# Reading a nanobody interface on a plasmid stabilization protein

The surface this nanobody covers, on a plasmid stabilization system protein from Myxococcaceae, runs across two helices, the loop between them and a strand near the N-terminus. Every structure and effect described here is computed rather than measured.

Target: MSPVHLHPDALQEAQTTVEWYEDKREGLGIEFLAELRRSVEAISANPRVAPLWPGAQAKAAGIHRFHMERFPFVLPYVVVGEQVTLLAIAHERRRPMYWQRRALAASHH

Starting nanobody: EVQLVESGGGLVQTGDSLRLSCAASGSDISYFPSAWFRQAPGKQRELVARVFPNGSTYYADFAKVRFTISRDTAKQTVYLQMSSLRPEDTAVYYCAVTGVLDDYWGQGTQVTVSS

A model of the two together, with the target as the first chain:
């Protein structure tokens, strides 16, 4: 399975999302994390199977798109060598591709 | 990287009280659940108590009356206050913090309760 790294901004998004769901209902943030981890496991097992993000620029940058089940989030990510980098944990109502420049940081620090 | 360091264990007598501390670094415990687990020799590790980001708590049946989990997010520390200790509480106590992709564990602190 390919190792998975979160962009620092994606890590922060996960943290704030967990806090938000826990404010709504005790344990809901834990359910979100469980589903996120299940999604990451699926990505790690077959990182290049998920479709590329639509649009010529995103396709050229090799950005893949994975939709979470049960929660309205999408996981854009790139694969560099054997490593997967999750660029965002993006709520589907957020501005499309607001995370796009994070792909540059993923290929370099 | 996340590091958890437990302290406060030791040898005590039946009926005594003891407070365990878990200092966290590399993670903000305000966003994720924190927990205490324990493991006696030859037994499986078991949950003692958990505190959630909204401040609510969960306790195993054996801990509901005698133990209190709490946290100080300013100090990034999780506590387990144990009272009315019994010999069956003898175990290594582990601090755990939920992370985004994995859970983190401390090295453990030994609590020994003599009769």
């Amino acid at each position: 399975m390919s190792p998975v790294h979160l962009h620092p901004d994606a890590l922060q998004e996960a943290q704030t999302t967990v806090e938000w769901y826990e404010d709504k209902r005790e344990g809901l943030g834990i359910e979100f994390l469980a589903e996120l981890r299940r999604s990451v496991e699926a990505i790690s097992a077959n990182p290049r199977v998920a479709p590329l993000w639509p649009g010529a620029q995103a396709k050229a940058a090799g950005i893949h798109r994975f939709h979470m089940e049960r929660f309205p989030f999408v996981l854009p990510y790139v694969v560099v060598g054997e490593q997967v980098t999750l660029l965002a944990i993006a709520h589907e109502r957020r501005r499309p591709m607001y995370w796009q420049r994070r792909a540059l940081a993923a290929s370099h620090h | 990287e996340v590091q958890l360091v437990e302290s406060g264990g030791g040898l005590v007598q039946t009926g005594d009280s003891l407070r365990l501390s878990c200092a966290a670094s590399g993670s903000d415990i305000s966003y994720f659940p924190s927990a205490w687990f324990r493991q006696a020799p030859g037994k499986q590790r078991e949950l003692v108590a958990r505190v959630f980001p909204n401040g609510s708590t969960y306790y195993a049946d054996f801990a509901k009356v005698r133990f209190t989990i709490s946290r100080d997010t300013a100090k990034q520390t999780v506590y387990l206050q144990m009272s009315s200790l019994r010999p069956e509480d003898t175990a290594v106590y582990y601090c755990a913090v939920t992370g985004v992709l994995d859970d983190y564990w401390g090295q453990g602190t030994q609590v020994t309760v003599s009769s």

Numbering is sequential along each chain, with no antibody scheme applied. At the outset, CDR1 lies against the target's Q15, V18, E19, I30 and L33, while CDR2 meets its acidic E22 and E26. CDR3 reaches the hydrophobic L6, L11, A14 and V40 and makes polar contacts with R37. Each design alters the template, meaning the best nanobody so far, and is compared with it.

## 1. Y58H

Y58H is predicted to strengthen binding. The CDR2 tyrosine has no steady contact, and the histidine only grazes target E26. Nearby, binder P53 gains packing on target E19, while binder Y31 loses it. A smaller polar ring may let CDR2 settle better against this acidic patch. H58 joins the template.

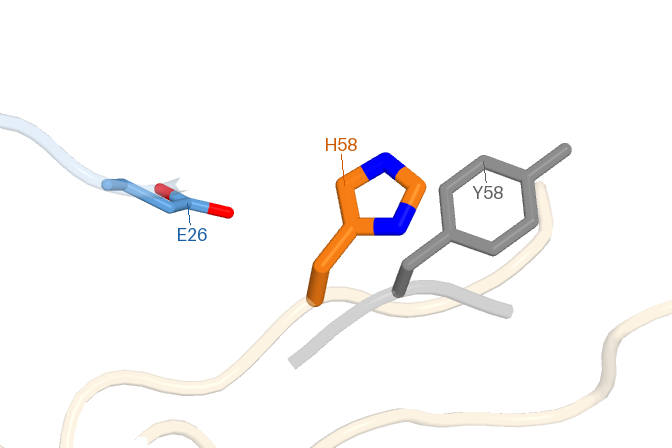
Y58H beside target E26, with the old side chain gray, the new one orange and target residues blue. Each close-up shows one of several predicted models, with close polar atoms joined by dashes; the discussion ignores those that don't recur across predictions.

## 2. F52V/P53K

F52V/P53K weakens binding in the model. In CDR2, the phenylalanine spreads over target E22, E26, G27 and I30, whereas valine scarcely reaches E26. The lysine forms a salt bridge with target E19 but lacks the proline's contact with E22. The new charge pair probably cannot repay the lost packing, though the two changes are not separated here.

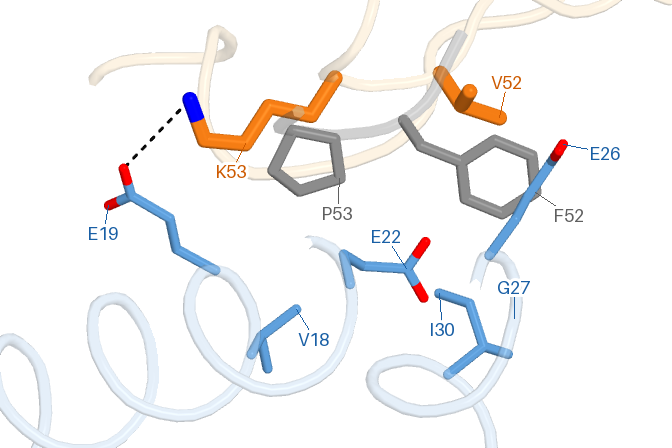
F52V/P53K with target V18, E19, E22, E26, G27 and I30.

## 3. Y31R/T98Y

Following Y31R/T98Y, predicted binding is essentially unaltered. The CDR1 arginine keeps the tyrosine's packing on target Q15, adds hydrogen bonds to Q15 and T16, and pairs with E19. In CDR3, Y98 touches target I30 as well as L33. Extra contacts need not pay, perhaps because these polar groups are already well served by water. The template stays.

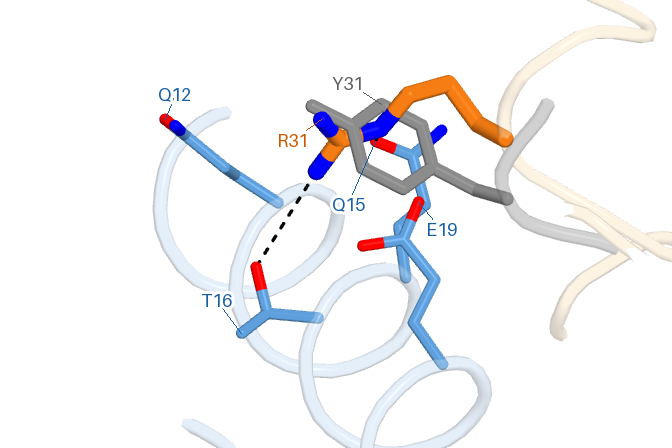
Y31R with target Q12, Q15, T16 and E19.

## 4. V100W/D102M

V100W/D102M is predicted to weaken binding severely, and the model can no longer place the nanobody reliably. In the template's CDR3, V100 sits against target L6, L11 and A14, and both replaced residues hydrogen-bond to target R37 through their backbones. Tryptophan may be too large for that site, but the methionine could share the blame.

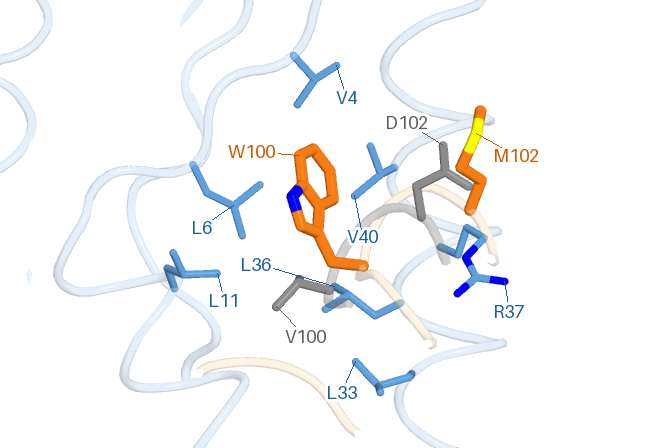
V100W/D102M near target V4, L6, L11, L33, L36, R37 and V40.

## 5. D103E

D103E lowers the predicted affinity. The charge is the same, yet the salt bridge from CDR3 to target R37 dwindles to a marginal contact. Binder V100 and D102 lose their backbone hydrogen bonds to R37, and binder L101 leaves target V40. Despite new packing in the other loops, one extra methylene seems enough to upset the arrangement around the arginine.

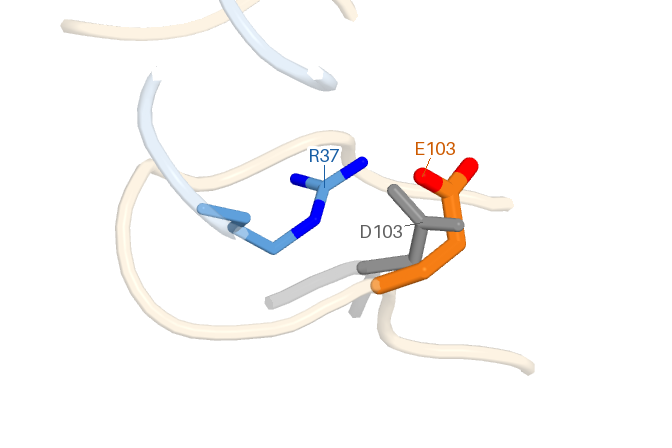
D103E beside target R37.

## 6. T98G

Following T98G, modelled binding is reduced. The CDR3 threonine rests on target L33, while glycine loses that contact and only brushes R37. Binder P53 also comes off target E19. Removing the side chain probably costs both a small hydrophobic contact and some stiffness in the loop.

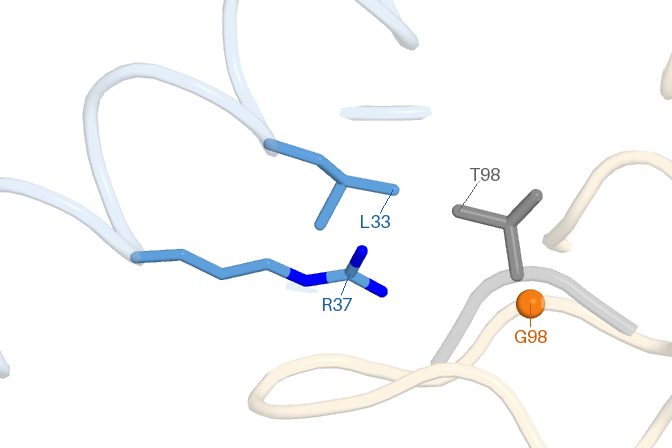
T98G with target L33 and R37.

## 7. F32Y/R50N

F32Y/R50N is predicted to weaken binding. The CDR1 ring moves from target Q15 to L33. In CDR2, the long arginine lies against target I30, but asparagine makes no lasting contact. Either the added hydroxyl or the lost reach could be responsible.

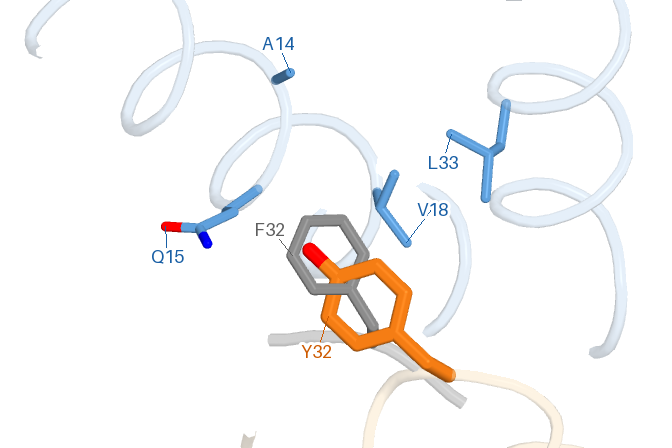
F32Y among target A14, Q15, V18 and L33.

## 8. L101I/D102R

L101I/D102R greatly improves predicted binding. Residue 101 trades target L6 and V40 for V4 on the strand, and R102 only skims target R37, where the aspartate made a backbone hydrogen bond. Elsewhere, binder Y31 gains target L11 and Q12, and binder F52 gains V18.

An arginine beside an arginine is hardly an obvious match, so the benefit may come from a better seating of the whole nanobody. Neither change can be credited alone, and both enter the template.

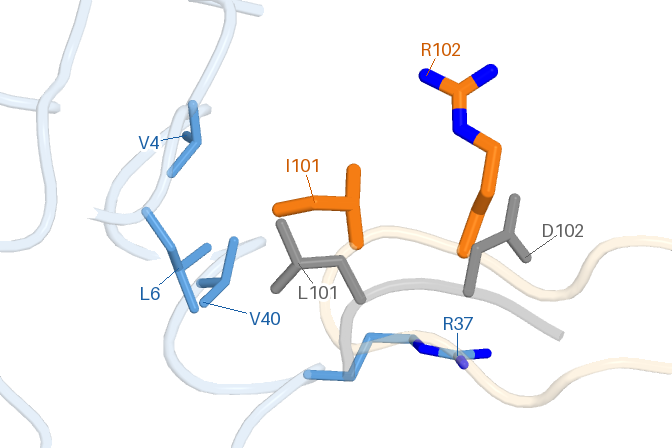
L101I/D102R with target V4, L6, R37 and V40.

## 9. F52V/T98D

Following F52V/T98D, predicted binding is sharply reduced, with no dependable placement of the nanobody. The template's F52 now bridges target V18, E22 and I30, and its T98 rests on L33. Shrinking the first and putting a charge on the second plausibly undermines two neighboring hydrophobic contacts at once.

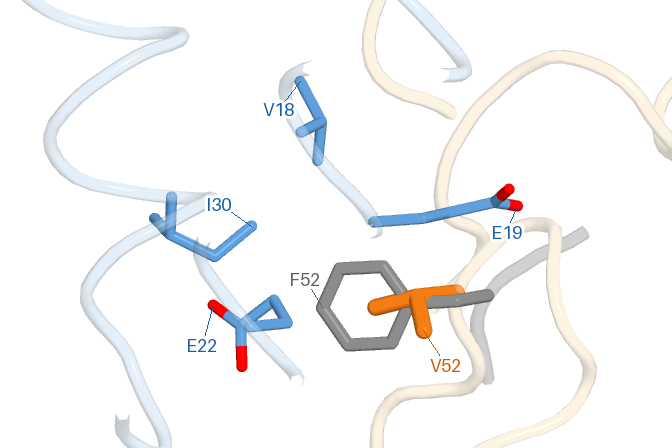
F52V laid onto the earlier design's pose, with target V18, E19, E22 and I30.

## 10. D103E

On this template, D103E is predicted to weaken binding markedly. Again the salt bridge to target R37 goes, along with the backbone hydrogen bond from binder V100. Farther off, binder Y31 loses target Q12, and binder H58 loses a hydrogen bond it now makes to E22. Seeing this in two backgrounds argues that the length of the acid matters.

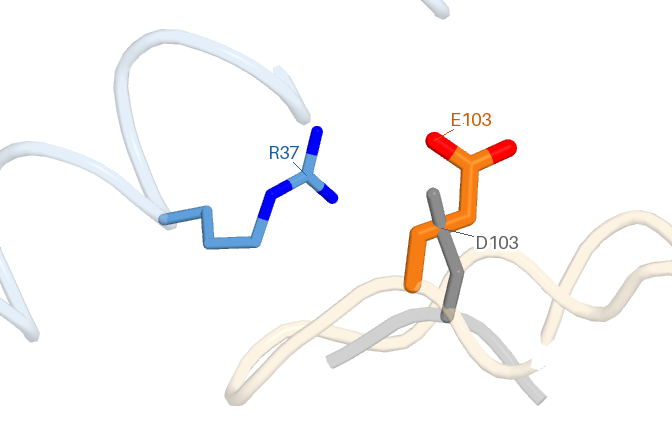
D103E next to target R37.

## 11. F32H/N54F

F32H/N54F cuts the predicted affinity substantially. Binder F32 lies on target L11, whereas the more polar histidine just touches Q15. In CDR2, F54 still packs on target E19 but lacks the asparagine's backbone hydrogen bond to it. Binder Y31 loses target L11 and Q12, and binder I101 loses V4, suggesting that the pair loosens the interface well beyond the changed sites.

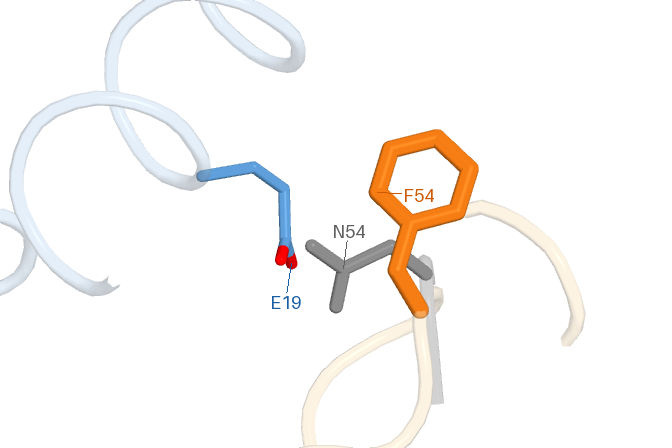
N54F against target E19.

## 12. S30G

Following S30G, computed binding is much reduced. Serine and glycine alike make only glancing contact with target Q15, so the contacts do not explain this. Glycine might make CDR1 too flexible, but that is conjecture.

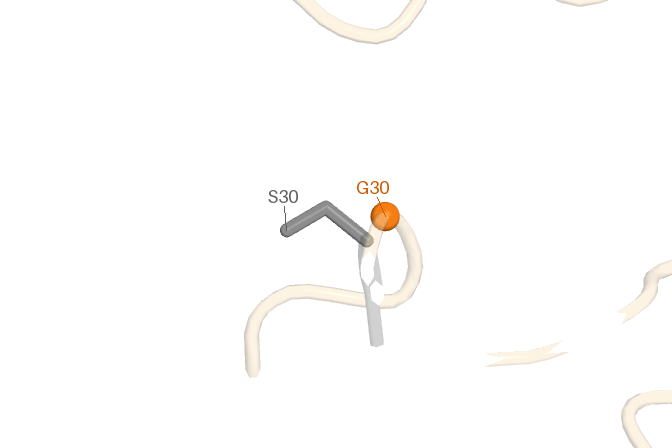
S30G, with no target residue close enough to be drawn.

## 13. F52K

F52K is predicted to weaken binding greatly. Despite the acidic neighborhood, lysine finds no stable partner, and the ring's contacts with target V18, E22 and I30 vanish. The nanobody shifts, taking binder Y31 off target L11 and Q12 and binder R50 off I30. This change isolates position 52 and suggests that it needs a broad nonpolar face more than a complementary charge.

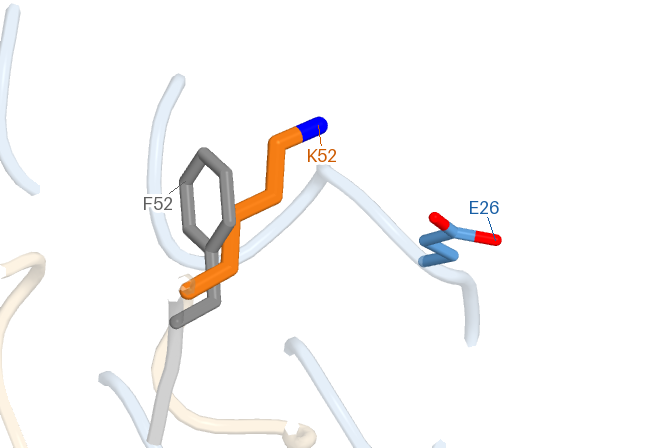
F52K near target E26, with the old binder laid onto the new pose.

## 14. F52L/I101L

F52L/I101L lowers predicted affinity by a wide margin. L52 meets target E26 in place of V18, E22 and I30. The restored L101 touches target V4, L6 and V40, but the nanobody shifts, and binder Y31 and F32 both leave target L11. Hydrophobicity alone may not suffice at 52, although the reversion at 101 could contribute.

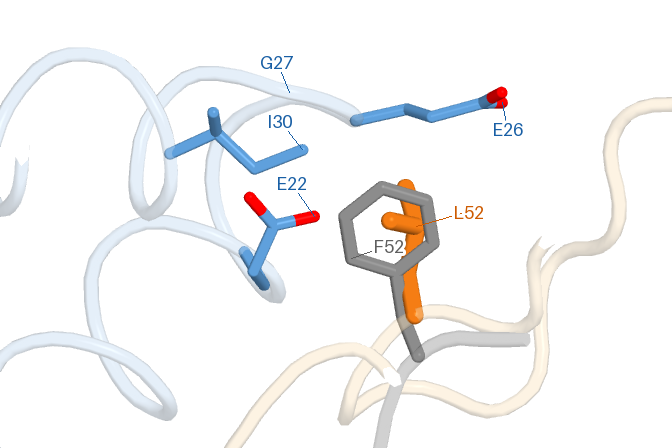
F52L with target E22, E26, G27 and I30, the old binder laid onto the new pose.

## 15. T98F

Following T98F, modelled binding falls steeply. The threonine's packing on target L33 gives way to faint contacts with L33 and R37. Bulk alone is an incomplete explanation, since tyrosine was tolerated here alongside Y31R on an earlier template. The present seating may leave less room for a ring.

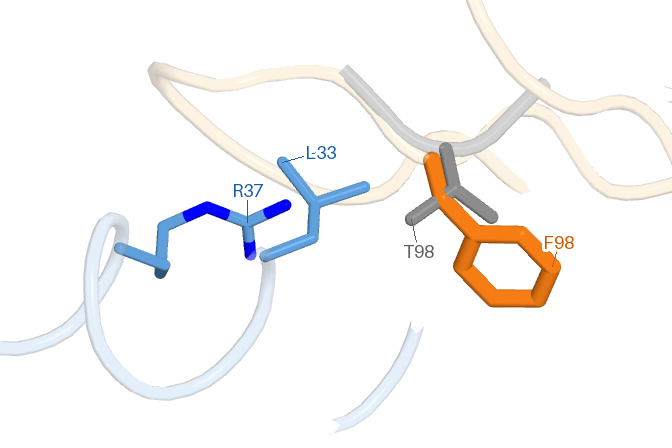
T98F with target L33 and R37.

## 16. R50Y

R50Y is predicted to weaken binding. Tyrosine lies on target I30 just as arginine does, but binder H58 loses its hydrogen bond to target E22. The arginine may help organize CDR2, or its charge may suit the acidic surface nearby.

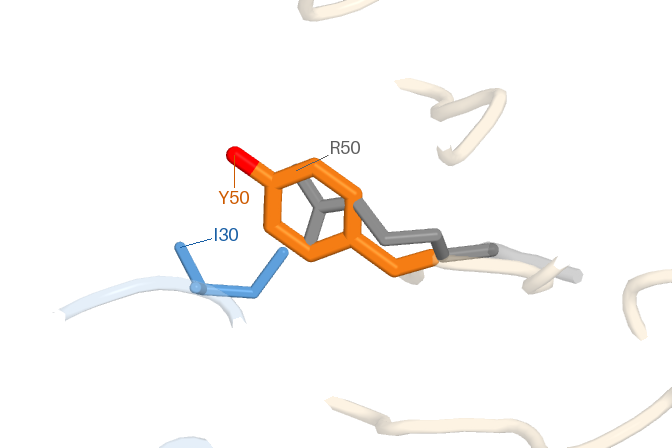
R50Y against target I30.

## 17. G99T

G99T improves binding in the model. Threonine keeps the glycine's backbone hydrogen bond to target R37, while neighboring binder V100 gives up its own and gains packing on target V40. A β-branched residue may steady CDR3 in a shape that suits the hydrophobic patch. T99 joins the template.

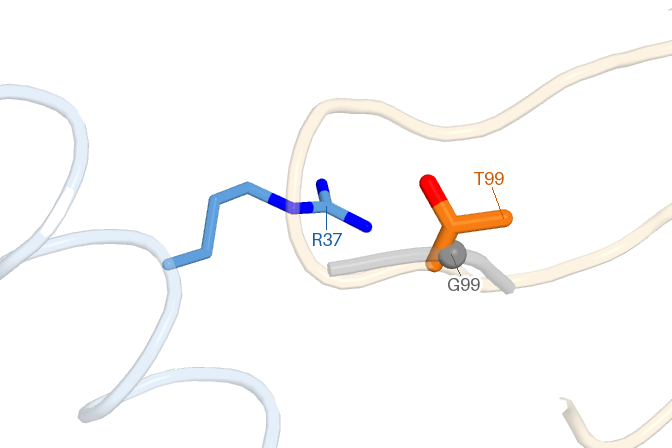
G99T beside target R37.

## 18. R102P

Following R102P, predicted binding is drastically reduced, and no reliable pose remains. In this template, binder R102 makes a backbone hydrogen bond to target R37. Proline restricts the backbone and has no amide hydrogen, so it probably disrupts the way CDR3 fits around that residue.

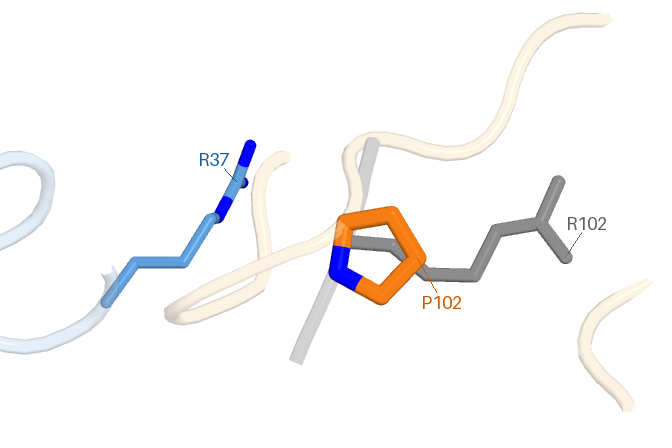
R102P laid onto the earlier design's pose, beside target R37.

## The best design

Design 17 is the best overall, carrying Y58H/G99T/L101I/D102R. Its interface is modelled with confidence, and it is predicted to bind far better than the starting nanobody.

Sequence: EVQLVESGGGLVQTGDSLRLSCAASGSDISYFPSAWFRQAPGKQRELVARVFPNGSTHYADFAKVRFTISRDTAKQTVYLQMSSLRPEDTAVYYCAVTTVIRDYWGQGTQVTVSS

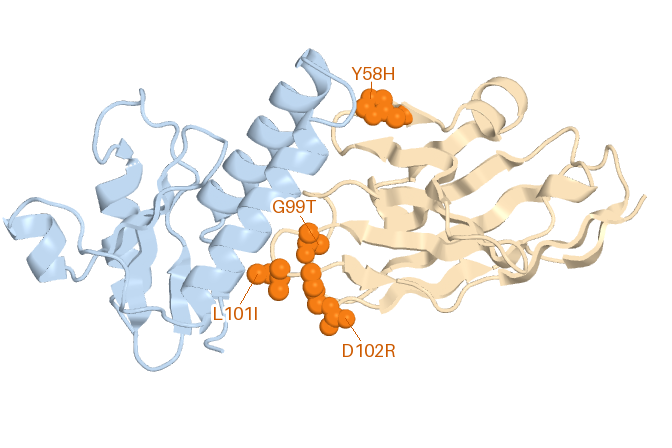
The whole final complex, with the target pale blue, the binder pale orange and side chains that differ from the start as orange spheres.

## What this target wants

The predictions favor a CDR3 fitted closely around target R37, with backbone hydrogen bonds from binder 99 and 102 and a salt bridge from aspartate at 103. They also favor compact, β-branched side chains in this loop: T98 on target L33, T99 beside it, V100 on target L6, L36 and V40, and I101 on target V4. The evidence for I101 and R102 comes as a pair.

Over the helices, they favor an aromatic ring at binder 52, spanning target V18, E22 and I30. It is supported by R50 on target I30 and by a small polar ring, H58, at target E22. Binder Y31 and F32 cover target L11, while P53 and N54 meet target E19, though these positions were changed only in combination.

The changes to avoid, by these predictions, are replacing F52 with an aliphatic or charged residue, lengthening D103, putting proline at 102, glycine at 30 or 98, phenylalanine at 98, or tyrosine at 50. Tryptophan at 100 is also suspect. Neither design that added a salt bridge to target E19 came out ahead, so preserving the packing looks a better bet than adding charge pairs.